Scientist: Our target, glucose PTS transporter subunit EIIB from Trueperella, offers a surface where acidic and basic side chains mingle with hydrophobic ones and exposed backbone. How does an antibody Fv satisfy them all?

Target sequence: MDLDELLAAVGGAENVRKVDMALARIRVGVVDKDLVDKPRLERMGAIGVVVQRRAVQLIFGPEAEQIGMDLARRLFGEPEE

Starting Fv: VH: EVKLHQSGAELVNPGASVKISCKAPGYTLTKYFTEWVKQRPGHGLEWIGEILPKAGITNYNEKFKDKATFTADTSSNTAYMQLSSLTSDDSAVYYCAKRGFTYWGQGTTVTVSS VL: DIELTQSPSSMYASLGERVTITCKASQDVSTGLNWFQQKPGKSPKTLIYHVKLLADGVPSRFSGSGSGQDYSLIISSLEFEDMGIYYCLQNFEDPYTFGGGTKLELK

Predicted structure:
């Protein structure tokens, strides 16, 4: 998974409040739902994309937990310059 | 190294207000949520809320919505929390933290004289 | 509000022992569970975020596990510098809430 492309598709790092994972799903808490690029997420392999007022639910297969953990590490592990 | 730098201790009278600052020399604070936390002996840690200055968004814990007000100053890369109508219950150490709580400030002790 | 219950509230352990501290949530908090260490007079220091991700500079003897409502912080071999109070935090659902703390002391 290209994390830079994933971040861009959810509106960039500044658009993310939090990230959670369960089974085949990633929930990305977002500031502005209109910055979420649903077609791009689908092209990246999301089986389903549900855009909500303060979140986007990404339905991935068995890789969801790893994708979500990698995203969390990118966003919360170290300050970006 | 300290990632967030808070203003110094405050000793204040009941009914007054204080304004605590939180500065981030190592990143652009206004692009990310800054979290605010209260710690009192015997009451543990409590989340006060958060501010995202670039988007003008604040989220308050309902318990603190009438006590705390968050602001920020982009030019000085500083977030602020103002506490109003102070009582002895507001005597505590207050922390700021970066989104995700991975970096904390050193804390600001507020003492409300009885 | 989601209540986090830590167990034990305090404990004694010897150098080199494996220490396990638990955090039980009143409802599912998924991966929004984090662990902090606080030493007397100091601010909290983040140990673990998103259940099992080690924060920068944290020794590999610390690890986290769990899911749903049941989470653990594990210290594989206790060191003298590990004394302090440990807190869990859920940031899954507003308002974010903390556990009551676990005080860890050397025998």
């Amino acid at each position: 998974m290209d994390l830079d492309e994933l971040l861009a598709a959810v509106g960039g790092a500044e658009n993310v409040r939090k990230v959670d994972m369960a089974l085949a799903r990633i929930r990305v808490g977002v500031v502005d739902k209109d910055l979420v690029d649903k077609p791009r997420l689908e092209r990246m392999g999301a089986i389903g994309v549900v855009v909500q007022r303060r979140a986007v639910q990404l339905i991935f297969g068995p890789e969801a937990e790893q994708i979500g953990m990698d995203l969390a590490r990118r966003l919360f592990g170290e300050p970006e310059e | 190294e300290v990632k967030l730098h808070q203003s110094g201790a405050e000793l204040v009278n009941p009914g007054a207000s204080v304004k605590i600052s939180c500065k981030a020399p190592g990143y652009t604070l206004t692009k990310y949520f800054t979290e605010w936390v209260k710690q009192r002996p015997g009451h543990g840690l409590e989340w006060i809320g958060e501010i995202l200055p670039k988007a003008g968004i604040t989220n308050y814990n309902e318990k603190f919505k009438d006590k705390a007000t968050f602001t920020a100053d982009t030019s000085s890369n500083t977030a602020y929390m103002q506490l109003s109508s102070l009582t002895s219950d507001d005597s505590a150490v207050y922390y700021c933290a970066k989104r995700g709580f991975t970096y904390w400030g050193q804390g600001t002790t507020v003492t409300v004289s009885s | 509000d989601i209540e986090l219950t830590q167990s034990p509230s305090s404990m004694y352990a010897s150098l080199g022992e494996r220490v396990t501290i638990t955090c039980k949530a009143s409802q599912d908090v998924s991966t929004g569970l984090n662990w902090f260490q606080q030493k007397p007079g100091k601010s909290p220091k983040t140990l673990i975020y998103h259940v099992k991700l080690l924060a920068d500079g944290v020794p590999s003897r610390f690890s986290g596990s769990g899911s749903g409502q049941d989470y653990s912080l594990i210290i594989s071999s206790l060191e003298f510098e590990d004394m302090g109070i440990y807190y869990c935090l859920q940031n899954f659902e507003d308002p974010y809430t903390f556990g009551g703390g676990t005080k860890l002391e050397l025998k």

Colleague: We can compare each design with the incumbent, the best so far. Every structure and outcome here is computed, and none is confirmed by experiment. Numbering is sequential along each chain, and antibody residues are marked heavy or light.

Scientist: Heavy R99 in CDR-H3 hydrogen-bonds to the backbone of target A13 and V16 and lies against F76. Light D56 sits near the like-charged target E78. Which way does heavy R99L/light D56E push binding?

Colleague: Sharply downward, in the prediction, and no reliable complex emerges. Leucine cannot make arginine's side-chain hydrogen bonds and glutamate keeps the negative charge, but either change could be responsible.

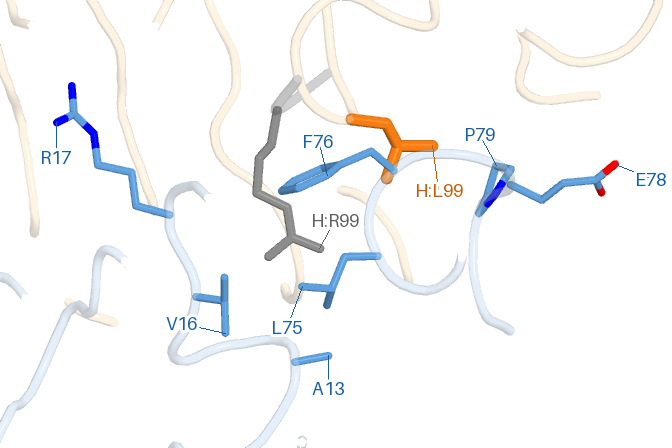
Heavy R99L overlaid on the incumbent's pose near target A13, V16 and F76, with the old side chain gray, the new one orange and the target blue. These views use one predicted model apiece and draw its polar contacts as dashes; the text goes by what most predictions agree on, which may be fewer bonds.

Scientist: Heavy P53 in CDR-H2 has no consistent target contact. Does P53A weaken or strengthen binding?

Colleague: It strengthens predicted binding and becomes the incumbent. Alanine makes no consistent contact either, though heavy Y32 gains target A13 and heavy Y103 loosens from target P79. Removing proline's constraint may let the loop settle differently.

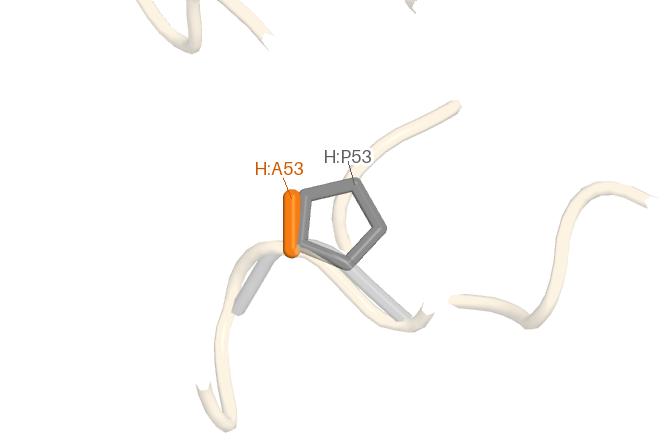
Heavy P53A, with no target residue close enough to draw.

Scientist: Heavy Y103 now only grazes target F76 through P79. Does Y103H disrupt association?

Colleague: Yes, modelled association suffers. Histidine rests on target P79, but heavy R99 loses a salt bridge to target E80, and heavy T102 a hydrogen bond to the target F76 backbone. The smaller, more polar ring may support CDR-H3 less well.

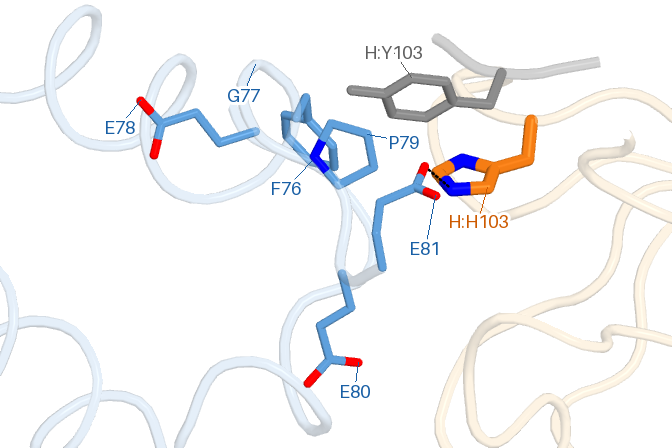
Heavy Y103H beside target F76, P79 and E80.

Scientist: In CDR-H2, heavy L52 leans on target V31, which heavy A55 just brushes. Is L52H/A55T favourable?

Colleague: Yes, it is predicted to be, and the pair is carried forward. Histidine keeps V31 and hydrogen-bonds to the target E14 backbone, while threonine fills in against V31. Heavy N59 also gains a hydrogen bond to target R54, though heavy K31 loses its E14 salt bridge. Both changes plausibly improve the fit, and their shares are unknown.

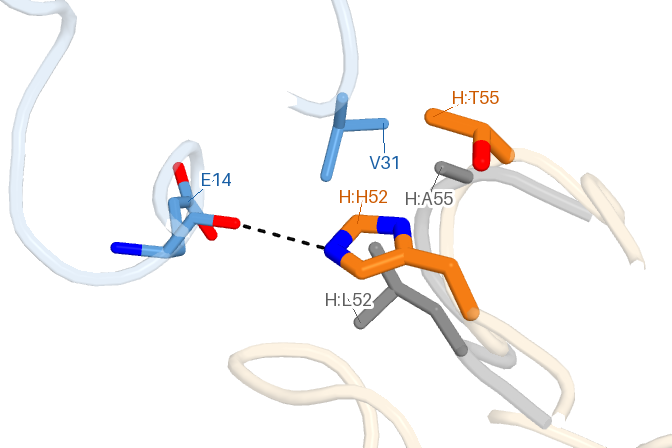
Heavy L52H/A55T beside target E14 and V31.

Scientist: Heavy R99 retains its backbone bonds and touches target R17 and F76. Light S30 in CDR-L1 hydrogen-bonds to the target M21 backbone. Does binding rise after heavy R99I/light S30I?

Colleague: No, predicted binding falls steeply, leaving no trustworthy pose. Both positions trade hydrogen-bonding side chains for branched hydrocarbon, so neither can be singled out.

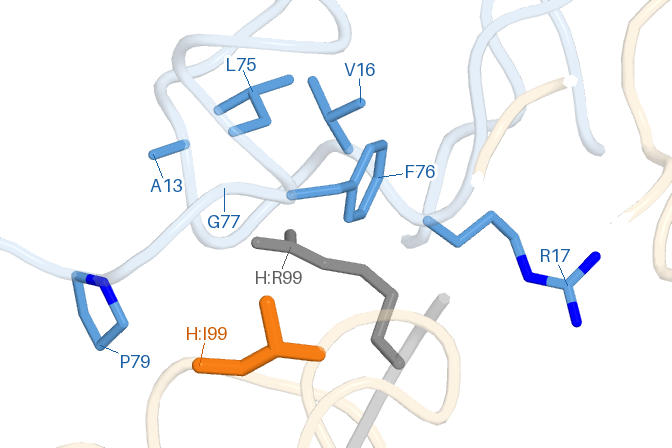
Heavy R99I near target A13, V16, R17 and F76.

Scientist: Light S30 has that M21 bond, and light L53 in CDR-L2 covers target M69 and R73. Where does S30D/L53P send binding?

Colleague: Downward, by the prediction. Aspartate touches target A22 and pairs with R25, but sits near the acidic D20. Proline keeps only target M69, which light K52 loses. Repulsion, thinner packing or both could explain it.

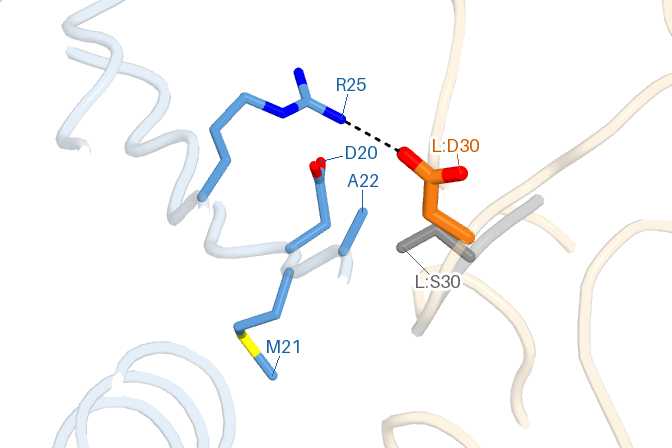
Light S30D among target D20, M21, A22 and R25.

Scientist: Light Y49, a framework residue, lies against target R73, F76 and G77. Is binding weaker or stronger with Y49W?

Colleague: Much weaker, as modelled. Tryptophan keeps those neighbours and adds target A72, so the contacts don't explain the loss. Perhaps the larger ring fits awkwardly.

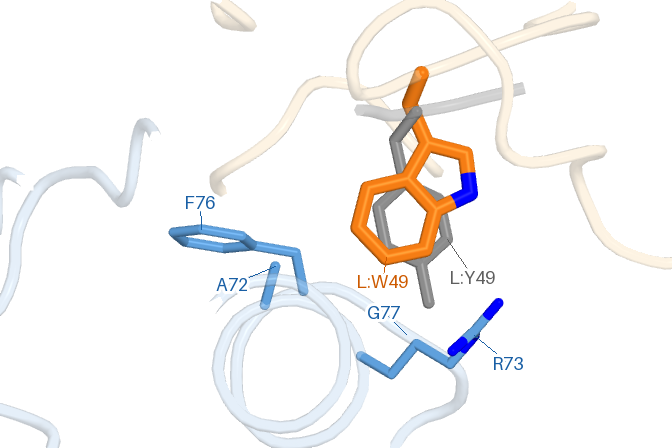
Light Y49W against target A72, R73, F76 and G77.

Scientist: Heavy K98 in CDR-H3 hardly reaches target E80. Does K98S disturb association?

Colleague: Yes, predicted association declines. Serine has no lasting target contact, and neighbouring heavy R99 leaves target A13, V16 and R17 for the E78 backbone. The lysine may help aim that arginine.

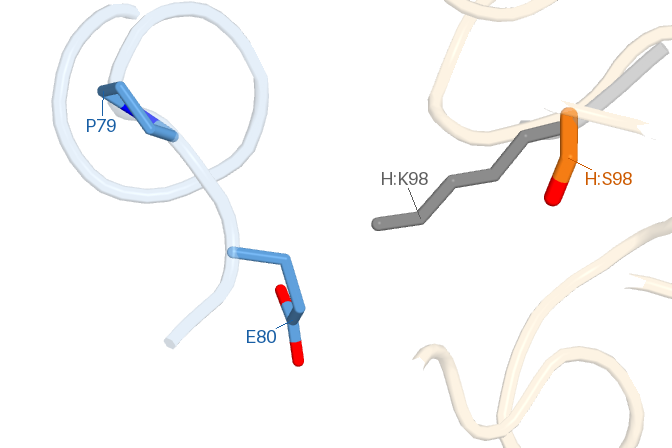
Heavy K98S near target P79 and E80.

Scientist: Light F92 in CDR-L3 rests against target D20 and R27, and its backbone hydrogen-bonds to K18 and R27. Would F92D be favourable?

Colleague: No, it is predicted to be unfavourable. Aspartate forms a salt bridge with target K18, but the pose shifts and heavy F33 loses target R17 and V31. The charge pair apparently cannot replace the ring's packing.

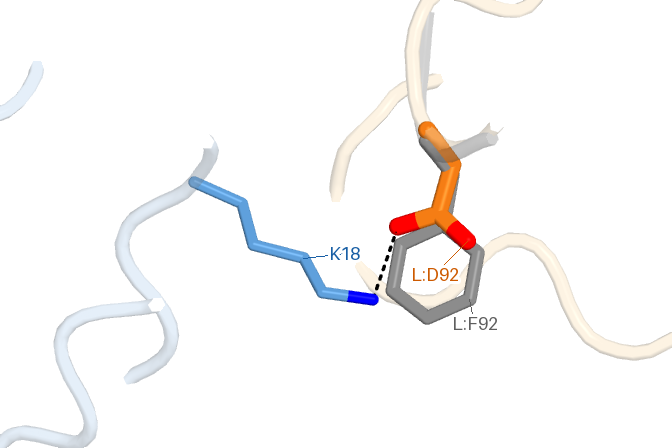
Light F92D beside target K18, with the old binder overlaid on the new pose.

Scientist: Heavy R99 bonds to the backbone of target A13 and V16, and light S30 to that of M21. Does binding increase with heavy R99Q/light S30G?

Colleague: No, computed binding drops. Glutamine bonds to the target backbone at V16 and R17 and touches F76, but misses A13. Glycine only skims target M21 and A22, while light T31 gains a backbone-to-backbone bond with M21. This design alone cannot separate the two effects.

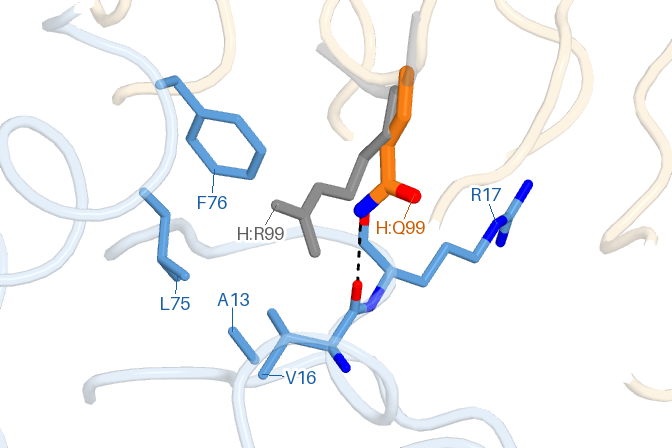
Heavy R99Q near target A13, V16, R17 and F76.

Scientist: In this incumbent, heavy Y103 sits against target P79. In which direction does Y103F move binding?

Colleague: Predicted binding stays about level, so tyrosine remains. Phenylalanine keeps the P79 contact, suggesting the hydroxyl matters little. Given the histidine result, a six-membered aromatic ring seems to suit this position.

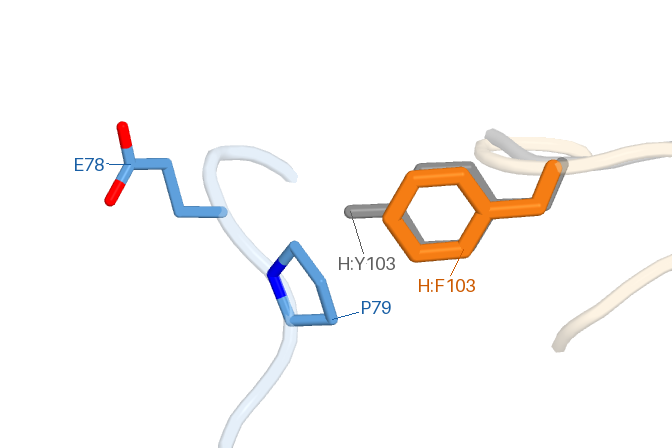
Heavy Y103F near target E78 and P79.

Scientist: Heavy G100 in CDR-H3 scarcely meets target F76. Does G100A strengthen or weaken binding?

Colleague: Neither; the prediction is about steady, and glycine stays. The added methyl reaches F76, so there seems to be room for it but little to gain.

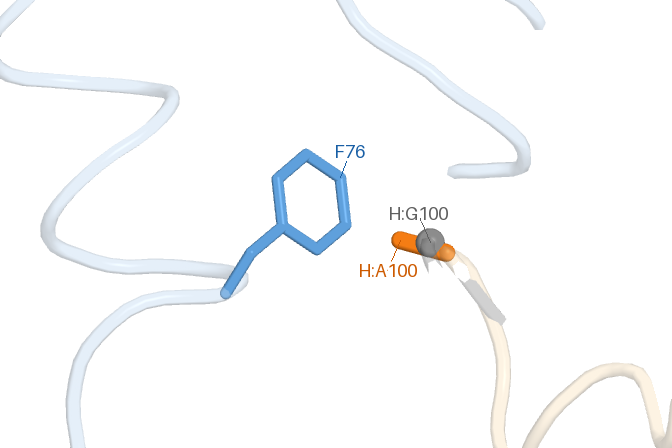
Heavy G100A beside target F76.

Scientist: Light Y49 contacts target R73, F76 and G77, and light Y96 in CDR-L3 both touches and hydrogen-bonds to target R17. Does Y49I/Y96F disrupt association?

Colleague: Yes, modelled association weakens. Isoleucine retains only F76, and phenylalanine stays against R17 without the hydrogen bond. Either loss could matter.

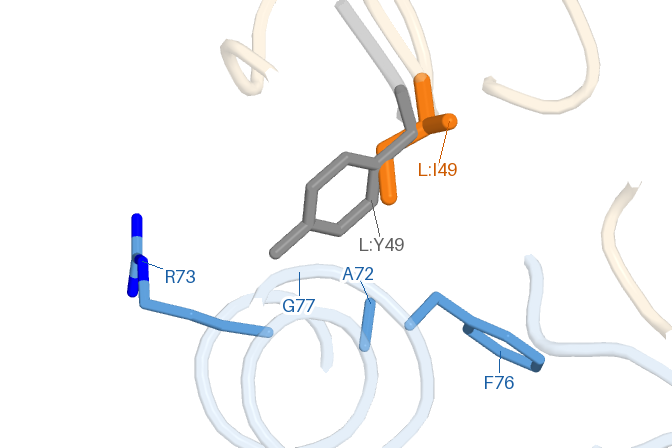
Light Y49I near target A72, R73, F76 and G77.

Scientist: Heavy H52 bonds to the target E14 backbone and touches V31. Is H52E a favourable change?

Colleague: No, it is predicted to be strongly unfavourable. Glutamate makes only glancing contact with either, while heavy K31 loses target E14 and heavy T55 loses target V31. A carboxylate probably suits neither the acidic E14 nor the hydrophobic V31.

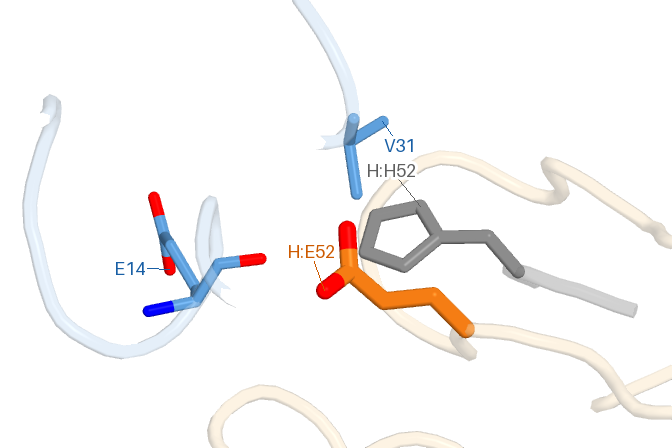
Heavy H52E near target E14 and V31.

Scientist: Light L53 spans target M69 and R73. Does binding go up after L53S?

Colleague: No, the prediction goes down. Serine scarcely reaches either, and new contacts elsewhere, including a light L54 backbone bond to target R73, don't compensate. Leucine likely supplies useful hydrophobic cover for methionine and arginine's aliphatic stem.

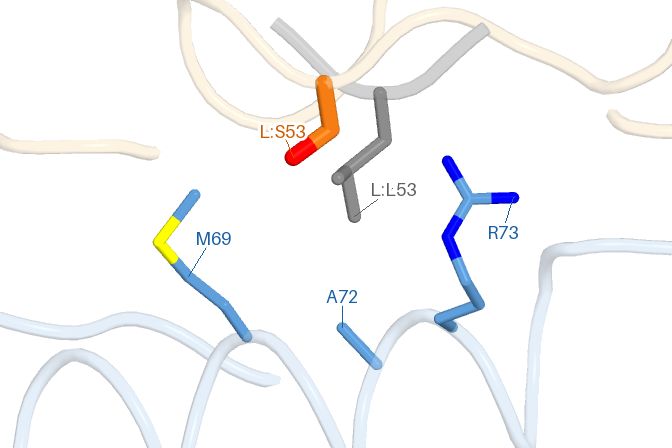
Light L53S near target M69, A72 and R73.

Scientist: Light S30 still hydrogen-bonds to the target M21 backbone. Which way does S30G alone push binding?

Colleague: Upward, in the prediction, making it the incumbent. Glycine has little contact itself, but light T31 gains the backbone-to-backbone bond with M21, light Y49 reaches target A72, and light H50 meets target D20. Glycine may let the loop nestle closer. This also points to heavy R99Q as the liability in the earlier pairing.

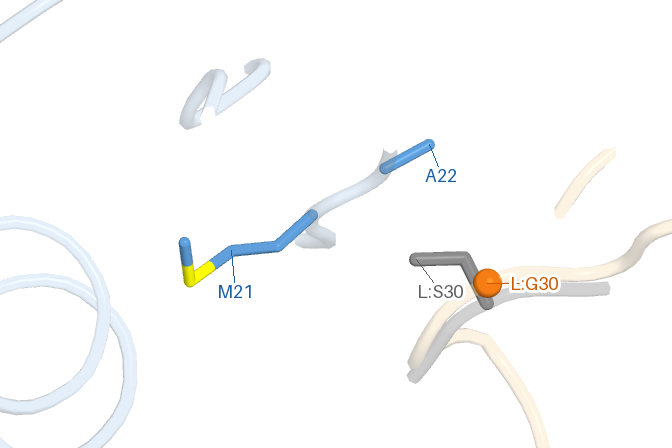
Light S30G beside target M21 and A22.

Scientist: Heavy R99 holds the backbone of target A13 and V16 and lies along R17 and F76. Does R99M weaken or strengthen binding?

Colleague: It weakens predicted binding. Methionine preserves the contacts with R17 and F76 but loses the hydrogen bonds. A long side chain is apparently insufficient without arginine's charged, hydrogen-donating tip.

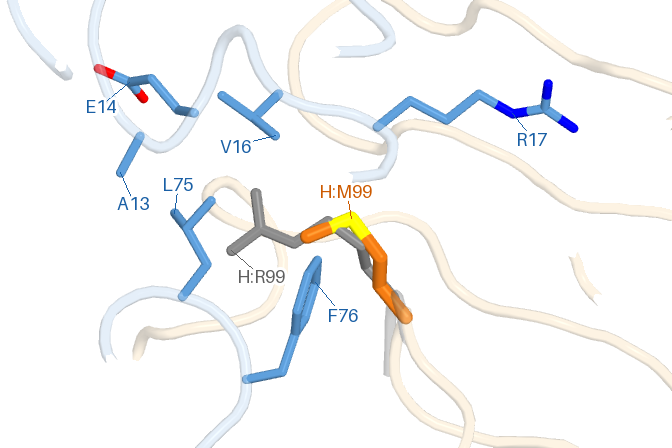
Heavy R99M near target A13, V16, R17 and F76.

Scientist: With light G30 present, light F92 touches target A22 as well as D20 and R27, and keeps its backbone bonds. Does F92D disrupt association in this setting?

Colleague: Yes, severely, according to the prediction. Aspartate again pairs with target K18, the pose shifts, and heavy F33 loses target R17 and V31. The repeat suggests that the ring helps set the whole Fv's orientation.

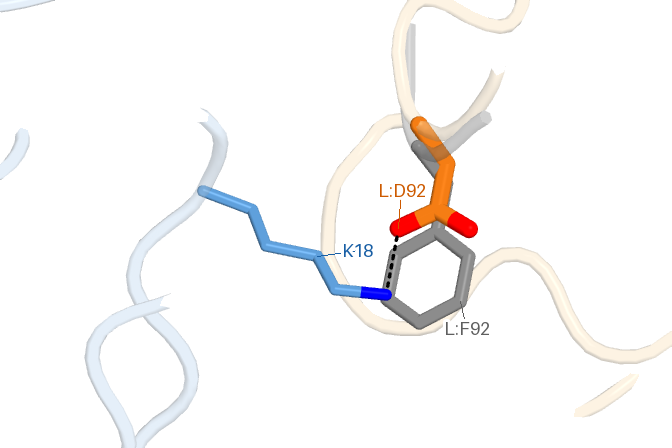
Light F92D next to target K18, with the old binder overlaid on the new pose.

Scientist: Which design is best overall?

Colleague: The one with heavy L52H/P53A/A55T and light S30G. It is predicted to bind far better than the start, with a confidently modelled interface.

Final Fv: VH: EVKLHQSGAELVNPGASVKISCKAPGYTLTKYFTEWVKQRPGHGLEWIGEIHAKTGITNYNEKFKDKATFTADTSSNTAYMQLSSLTSDDSAVYYCAKRGFTYWGQGTTVTVSS VL: DIELTQSPSSMYASLGERVTITCKASQDVGTGLNWFQQKPGKSPKTLIYHVKLLADGVPSRFSGSGSGQDYSLIISSLEFEDMGIYYCLQNFEDPYTFGGGTKLELK

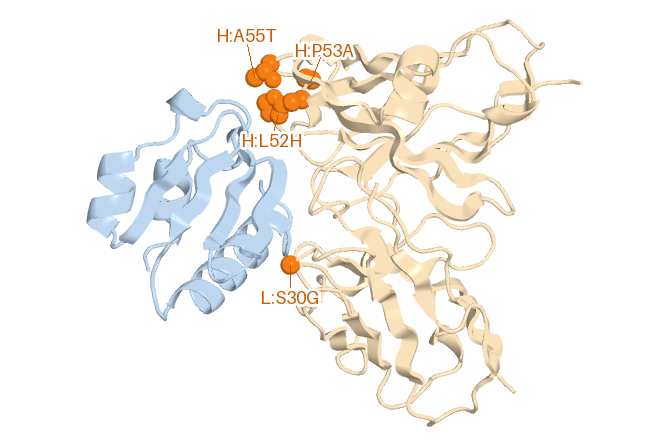
The final complex, with the target pale blue, the binder pale orange and side chains that differ from the start as orange spheres.

Scientist: What does this target want from a binder?

Colleague: The predictions favour arginine at heavy 99, reaching the target backbone at A13 and V16, with lysine beside it at heavy 98. They favour heavy H52 with T55 around target E14 and V31, alanine over proline at heavy 53, and tyrosine or phenylalanine at heavy 103.

On the light chain, they favour glycine at 30 near target M21, tyrosine at 49 and leucine at 53 against the helix bearing M69 and R73, and phenylalanine at 92 over target D20 and R27. Heavy E50, light D94 and light Y96 surround target R17 in the model, though none was changed alone.

They disfavour acids at heavy 52 or light 92, tryptophan at light 49, serine at light 53, and uncharged replacements for heavy R99. An added contact or salt bridge appears to be a poor trade when it displaces existing packing and backbone hydrogen bonds.